The starting design is a 72-residue minibinder against demethylmenaquinone methyltransferase from Mycobacterium bovis.

Target sequence: MSRAALDKDPRDVASMFDGVARKYDLTNTVLSLGQDRYWRRATRSALRIGPGQKVLDLAAGTAVSTVELTKSGAWCVAADFSVGMLAAGAARKVPKVAGDATRLPFGDDVFDAVTISFGLRNVANQQAALREMARVTRPGGRLLVCEFSTPTNALFATAYKEYLMRALPRVARAVSSNPEAYEYLAESIRAWPDQAVLAHQISRAGWSGVRWRNLTGGIVALHAGYKPGKQTPQ

Starting binder sequence: MEVYIGKNYVTIEEDGERVIIIENKGSSLLEDLKNLLKLFPDESFKEVLKELIELVKSSGFYDRKIRFRRRR

A model of the two together, with the target as the first chain:
Amino acid sequence: MSRAALDKDPRDVASMFDGVARKYDLTNTVLSLGQDRYWRRATRSALRIGPGQKVLDLAAGTAVSTVELTKSGAWCVAADFSVGMLAAGAARKVPKVAGDATRLPFGDDVFDAVTISFGLRNVANQQAALREMARVTRPGGRLLVCEFSTPTNALFATAYKEYLMRALPRVARAVSSNPEAYEYLAESIRAWPDQAVLAHQISRAGWSGVRWRNLTGGIVALHAGYKPGKQTPQ
Amino acid sequence: MEVYIGKNYVTIEEDGERVIIIENKGSSLLEDLKNLLKLFPDESFKEVLKELIELVKSSGFYDRKIRFRRRR
Repeated sequence: MSRAALDKDPRDVASMFDGVARKYDLTNTVLSLGQDRYWRRATRSALRIGPGQKVLDLAAGTAVSTVELTKSGAWCVAADFSVGMLAAGAARKVPKVAGDATRLPFGDDVFDAVTISFGLRNVANQQAALREMARVTRPGGRLLVCEFSTPTNALFATAYKEYLMRALPRVARAVSSNPEAYEYLAESIRAWPDQAVLAHQISRAGWSGVRWRNLTGGIVALHAGYKPGKQTPQ
Repeated sequence: MEVYIGKNYVTIEEDGERVIIIENKGSSLLEDLKNLLKLFPDESFKEVLKELIELVKSSGFYDRKIRFRRRR
């Protein structure tokens, strides 16, 4: 395929990535043991958003999580570093913006809530990303981080890791574009901090009231916080 | 900056930095453009969004490509 053909018609670019999006969604379903839909619903509910609010869904990829968030009635924007991932999600009817999580293209205090699902572990400078999310969120606005975490039962944790290691190479071969990216994915899940360590990291980035709730036995955790208010007039 | 208005979406592209893909469905497009206008501090990008908003309001248009020259 030619770069010149890609530059001439964005519709062709979007259709080109449709297959990538379907395989990516299947990979997520395999990794989640079918729980990914439940995690997305729990995220929407925990974020406590509704009509009249503006929400940023960061590292949204093909925007499947963003579509779930719109069920609240809030106006939601999908942002991701990868133009290709956003284009692959073009059929999903939400606004999409390409952006670096550590240097977002948005102004200060423009969103009522910000969320990131299964993306924070992949950001090179997670503290910078958490600070940028705080920058674009209004005082009193909410944060929700949905990420893999530490299962509470050791045997269950071991079985889940073994399942991931066996299933992931097979799914990566089906996608066939970058097997090294899937090796990184598996390692990033194993290396990720537990619930308390992540809560501390979120607090250090300037978020207040940080607490968490486990999903699926601690395989996933939802961390919630809010942007503190300022003493100057509001 | 290049704007492409397709059957199902609007794409706004600028040298690889900002790509906005919005569903092209009349009233939802206008609402999305108005909300996006409030999110960005860059005046050149805001002027493009304002021009696009006016074009959407003044006519129905689909399946065409419109080029905007970005000013400073």

The binder's third strand and the preceding loop form backbone hydrogen bonds with target K96 and A98. Its first helix and the following loop cover a largely hydrophobic patch around target W75 and F106, while its first two strands rest against target P10. All structures and outcomes here are computed, not measured, with each effect judged by comparing predicted interfaces.

## Design 1

Problem: What follows from Y to F at position 4, I to T at position 21 and L to F at position 39? Binder Y4 touches target P10, I21 meets target A87 and K96, and L39 nestles among target W75, F106, V110 and F111.

Solution: Predicted affinity decreases sharply, and no reliable pose emerges. Phenylalanine may crowd the pocket, but any of the changes could be responsible.

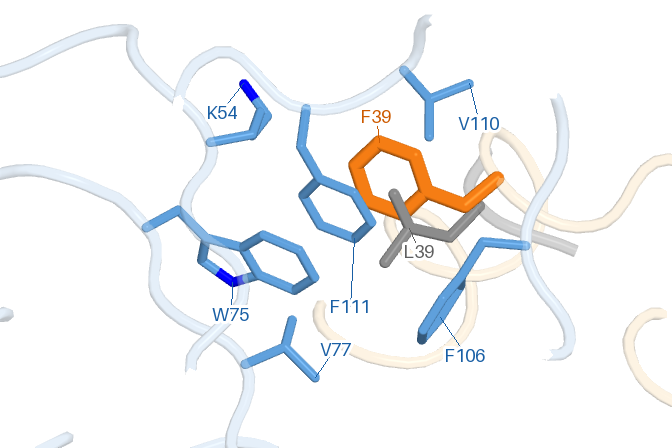
L to F at position 39, with the old side chain gray, the new one orange and target residues, including W75 and F106, blue. In every panel, a dashed line is a polar contact in that particular model; some don't hold up in repeat predictions, and the text doesn't count them.

## Design 2

Problem: Binder I21 touches target A87, while K65 only grazes target D7. How do I to D at position 21 and K to Y at position 65 fare?

Solution: They are predicted to weaken binding greatly. D21 keeps the backbone bond to target K96 and Y65 finds no stable partner, while the binder shifts and loses contacts with target R11, V83 and V97. Putting a charge against a nonpolar surface is a plausible cost.

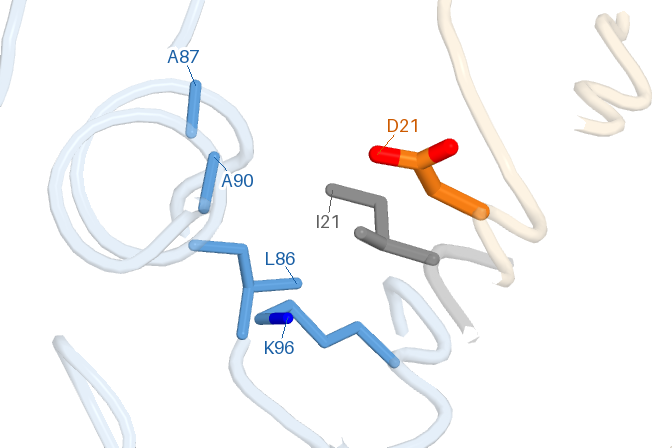
I to D at position 21, near target L86, A87, A90 and K96.

## Design 3

Problem: What happens with E to Q at position 17 and L to K at position 36? Binder E17 brushes target A98, and L36, in the first helix, lies against target W75.

Solution: The pair is predicted to be strongly deleterious, leaving the binder's placement uncertain. Charged lysine probably substitutes poorly for leucine against the tryptophan ring, though its effect is not isolated.

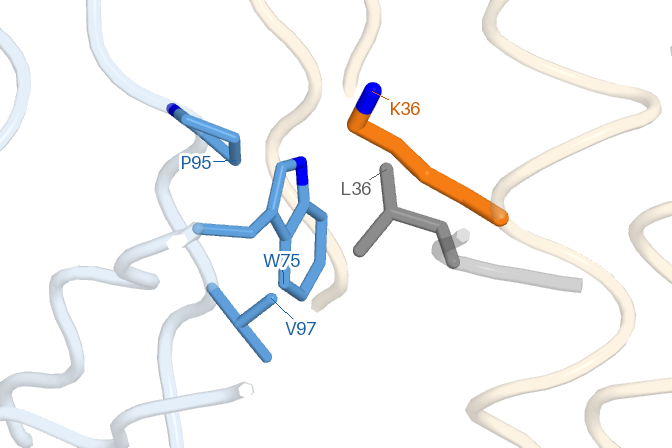
L to K at position 36, beside target W75, P95 and V97.

## Design 4

Problem: Binder T11 touches target P10, K25 sits near the like charge of target K93, and L39 fills the hydrophobic pocket. What comes of T to W at position 11, K to H at position 25 and L to Y at position 39?

Solution: Predicted affinity falls steeply, with no dependable pose. Two bulkier side chains at contact sites may outweigh any relief of charge repulsion.

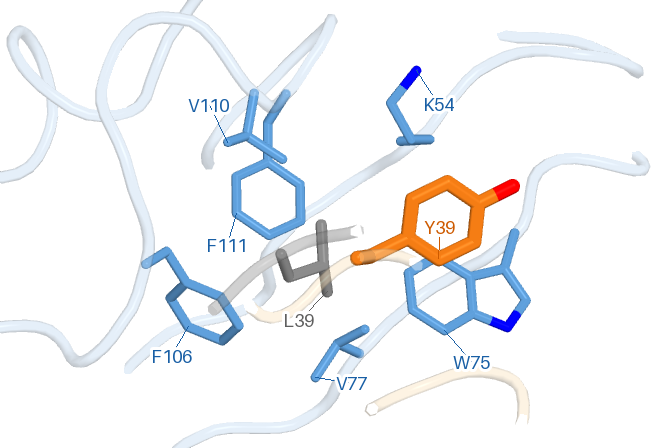
L to Y at position 39, among target W75, F106, V110 and F111.

## Design 5

Problem: What do V to Q at position 19, D to F at position 32 and F to M at position 40 do? Binder V19 touches target V83, D32 hydrogen-bonds to target W75, and F40 covers target V97, P105 and F106.

Solution: Binding is predicted to weaken greatly, and the binder cannot be placed with confidence. Phenylalanine cannot replace aspartate's hydrogen bond, and the other changes may erode nonpolar packing.

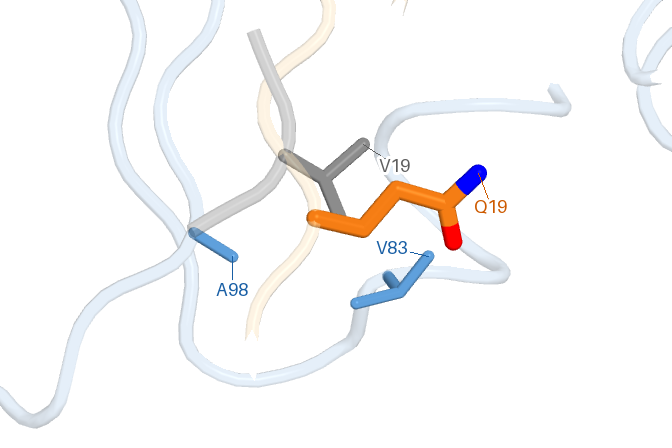
V to Q at position 19, overlaid on the earlier pose near target V83 and A98.

## Design 6

Problem: Binder Y4 meets target P10, E23 forms a salt bridge with target K93, and N35 touches target W75. What about Y to W at position 4, E to W at position 23 and N to W at position 35?

Solution: A large decrease in predicted affinity follows, without a trustworthy pose. Three tryptophans may be too bulky here. The starting design remains the best design so far.

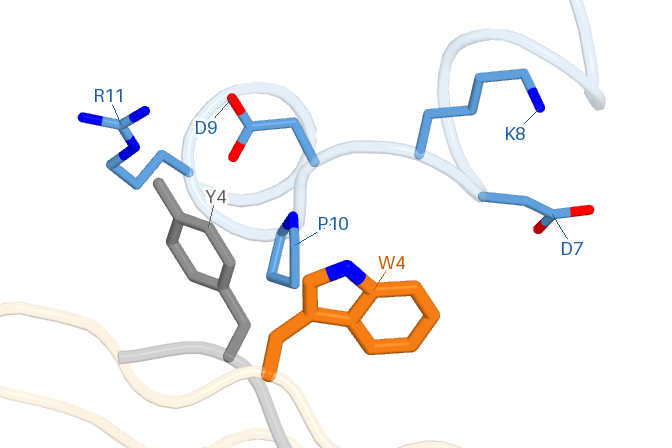
Y to W at position 4, overlaid on the earlier pose near target K8, P10 and R11.

## Design 7

Problem: How does the binder respond to L to I at position 39 and V to A at position 56? Its L39 occupies the pocket and bonds to the backbone of target G107, while V56, in the second helix, has no lasting target contact.

Solution: The changes are predicted to strengthen binding, and both are carried forward. I39 keeps the same partners and A56 gains none, so the contacts do not explain the improvement.

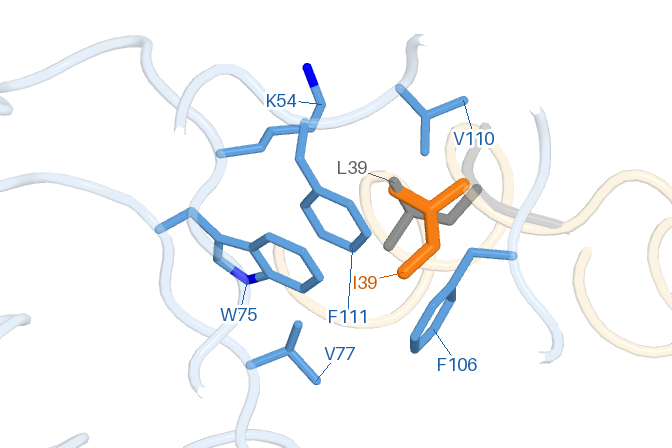
L to I at position 39, among target W75, F106, V110 and F111.

## Design 8

Problem: In the best design so far, E13 forms a salt bridge with target R3, and R18 skims target P105. What is the effect of E to K at position 13 and R to N at position 18?

Solution: The pair is predicted to be neutral and is not kept. K13 loses the salt bridge, while N18 reaches target V83. These contacts may be minor, or may offset each other.

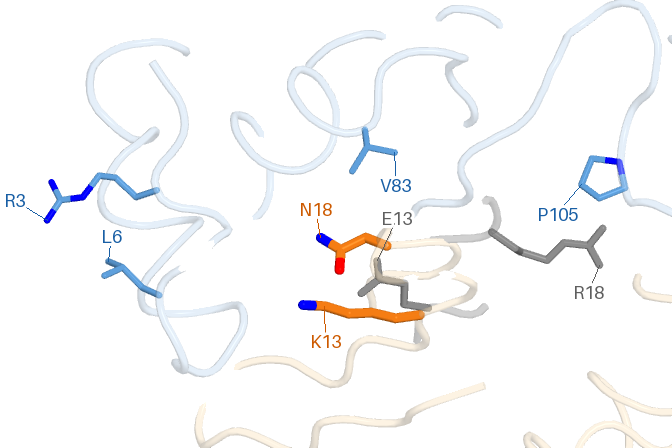
E to K at position 13 and R to N at position 18, with target R3, V83 and P105.

## Design 9

Problem: What results from V to L at position 19 and D to V at position 63? Binder V19 touches target V83 and bonds to the backbone of target A98, while D63 has no regular partner on the target.

Solution: Predicted affinity is about the same, and neither change is adopted. The pose shifts, L19 keeps only the backbone bond, and V63 stays unengaged. That bond may matter more here than side-chain packing.

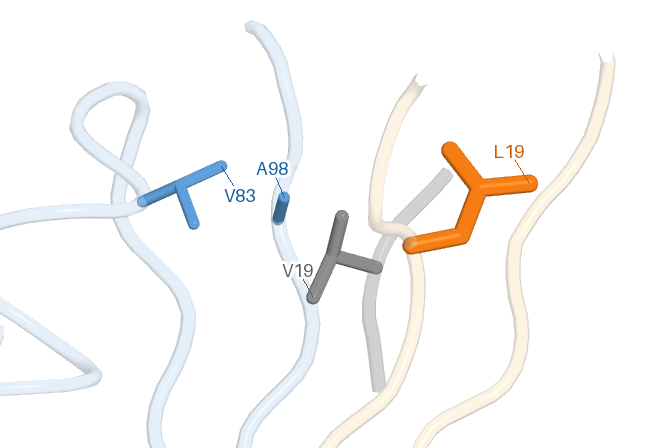
V to L at position 19, near target V83 and A98.

## Design 10

Problem: Binder I21 bonds to the backbone of target K96, and F40 lies on target V97, P105 and F106. How do I to V at position 21 and F to W at position 40 fare?

Solution: They are predicted to be highly deleterious. Both residues keep their partners, so the contacts offer no explanation. Tryptophan might fit less well, or the shorter valine might loosen packing.

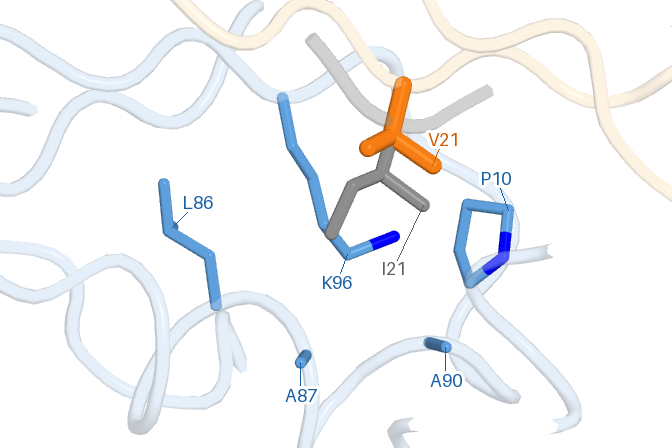
I to V at position 21, near target L86, A87 and K96.

## Design 11

Problem: What follows from E to L at position 23 and P to K at position 41? Binder E23 makes a salt bridge with target K93, and P41 rests on target F106 and G107.

Solution: Predicted affinity increases, and both changes are kept. L23 only grazes target P95. K41 touches target F106 and forms a backbone hydrogen bond with target P105, despite the nearby positive charge of target R135. Unlike proline, lysine has a backbone NH to donate, which may help. The pose also shifts: binder I20 takes over from V19 in bonding to target A98, and binder I21 loses its bond to target K96. Either change could drive the gain.

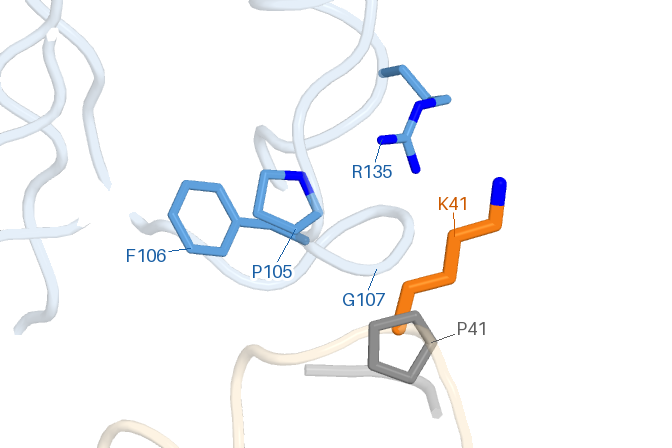
P to K at position 41, beside target P105, F106, G107 and R135.

## Design 12

Problem: Binder K38 lies against the similarly charged target K54, and I39 sits in the pocket. What happens with K to E at position 38 and I to L at position 39?

Solution: Predicted binding hardly changes, so the best design so far stands. E38 forms a salt bridge with target K54, and L39 keeps the pocket contacts while also reaching that lysine. Competition from water may limit the salt bridge's value.

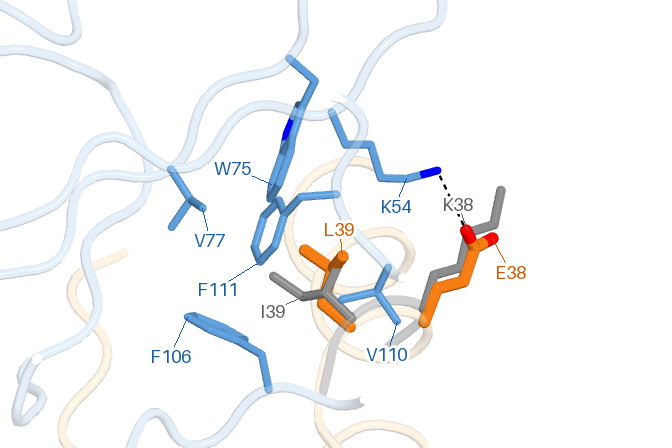
K to E at position 38 and I to L at position 39, with target K54, W75 and F106.

## Design 13

Problem: What about G to R at position 6 with I to L at position 39? Binder G6, in a loop, has no consistent target contact, while I39 meets target W75, F106, V110 and F111.

Solution: This combination is predicted to be neutral and is set aside. Binder R6 reaches target P10, and L39 retains the pocket partners. The pocket seems to accept either isomer.

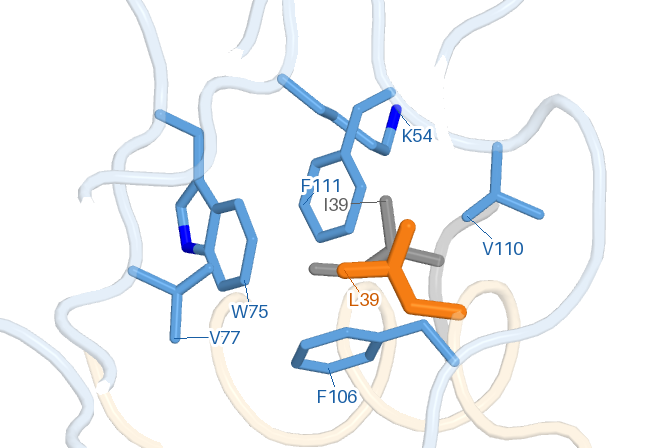
I to L at position 39, among target W75, F106, V110 and F111.

## Design 14

Problem: Binder I39 fills the pocket, and K41 bonds to the backbone of target P105. What comes of I to L at position 39 and K to P at position 41?

Solution: Predicted affinity holds roughly level, and neither reversal is kept. The pose shifts, L39 holds the same partners, and P41 touches target F106 and G107 without the backbone bond. That bond thus seems dispensable, hinting that binder L23 contributes to the gain in design 11.

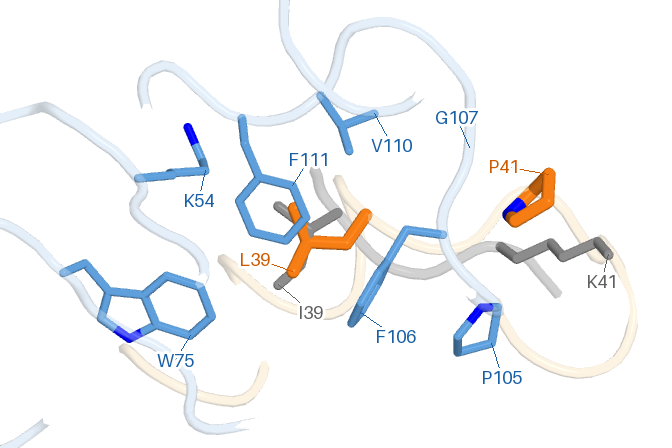
I to L at position 39 and K to P at position 41, with target W75, P105, F106 and G107.

## Design 15

Problem: What do N to Q at position 8, E to D at position 17 and I to T at position 20 do? Binder N8 brushes target A90, E17 has no stable target contact, and I20 touches target V83 while bonding to the backbone of target A98.

Solution: Together they are predicted to be beneficial and are carried forward. T20 keeps both interactions, while Q8 and D17 make no lasting contact. Elsewhere, binder Y9, V19 and N35 gain contacts with target A90, P105 and K54, respectively, as binder I21 and I22 lose some packing. Threonine, smaller but still suited to a strand, may let the interface settle, though no change is isolated.

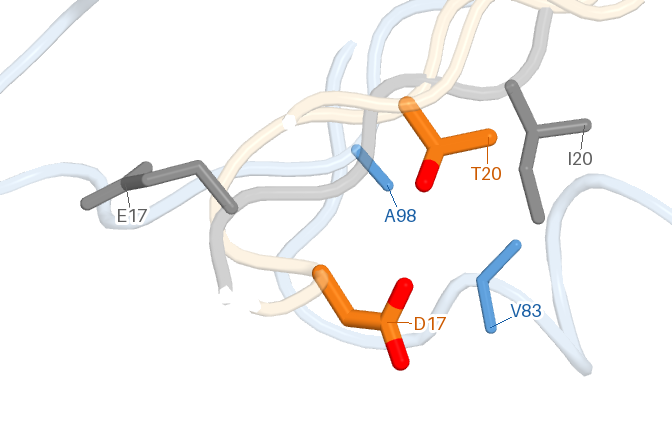
I to T at position 20 and E to D at position 17 near target V83 and A98, with the old binder overlaid on the new pose.

## Design 16

Problem: Binder V19 now touches target P105, and I39 spans target W75, F106, V110 and F111. How do V to A at position 19 and I to V at position 39 fare?

Solution: They are predicted to weaken binding and are dropped. A19 merely brushes target A98, and V39 no longer reaches target W75. Lost nonpolar contact from either shortened side chain is the likely cost.

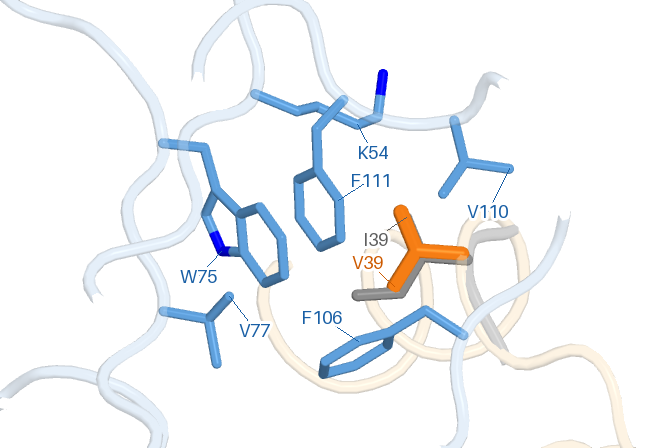
I to V at position 39, among target W75, F106, V110 and F111.

## What the target favors

The best design overall is design 15, with predicted binding far stronger than at the start and a confidently modelled interface. It combines the changes from designs 7, 11 and 15.

Final sequence: MEVYIGKQYVTIEEDGDRVTIILNKGSSLLEDLKNLLKIFKDESFKEVLKELIELAKSSGFYDRKIRFRRRR

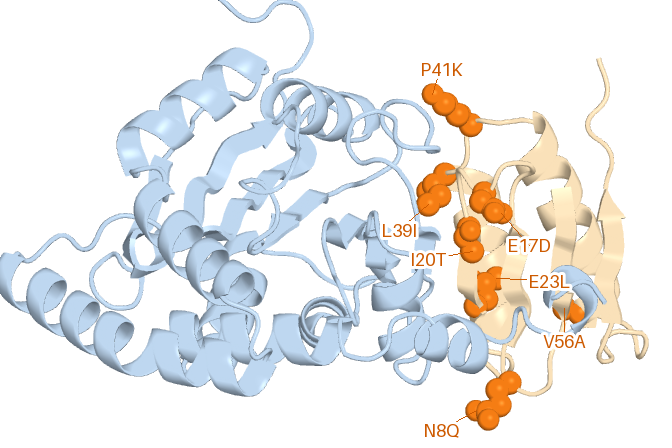
The final complex, with the target pale blue, the binder pale orange and side chains that differ from the start as orange spheres.

The predictions favor a hydrophobic core over target W75, V97, F106, V110 and F111, with isoleucine or leucine at binder position 39, leucine at 36 and phenylalanine at 40. Alongside it, binder D32 hydrogen-bonds to target W75. They also favor strand pairing, with binder T20 and I22 bonding to the backbones of target A98 and K96, and nonpolar L23 beside target P95. Binder Y4 and Y9 cover the target's N-terminal region, and position 41 accepts lysine or proline.

Added salt bridges or peripheral contacts bring no evident predicted gain. Since changes come in groups, the warnings are tentative: avoid aromatic rings or a shorter side chain at binder position 39, charge at 21 or 36, replacing F40, and crowding the interface with tryptophans.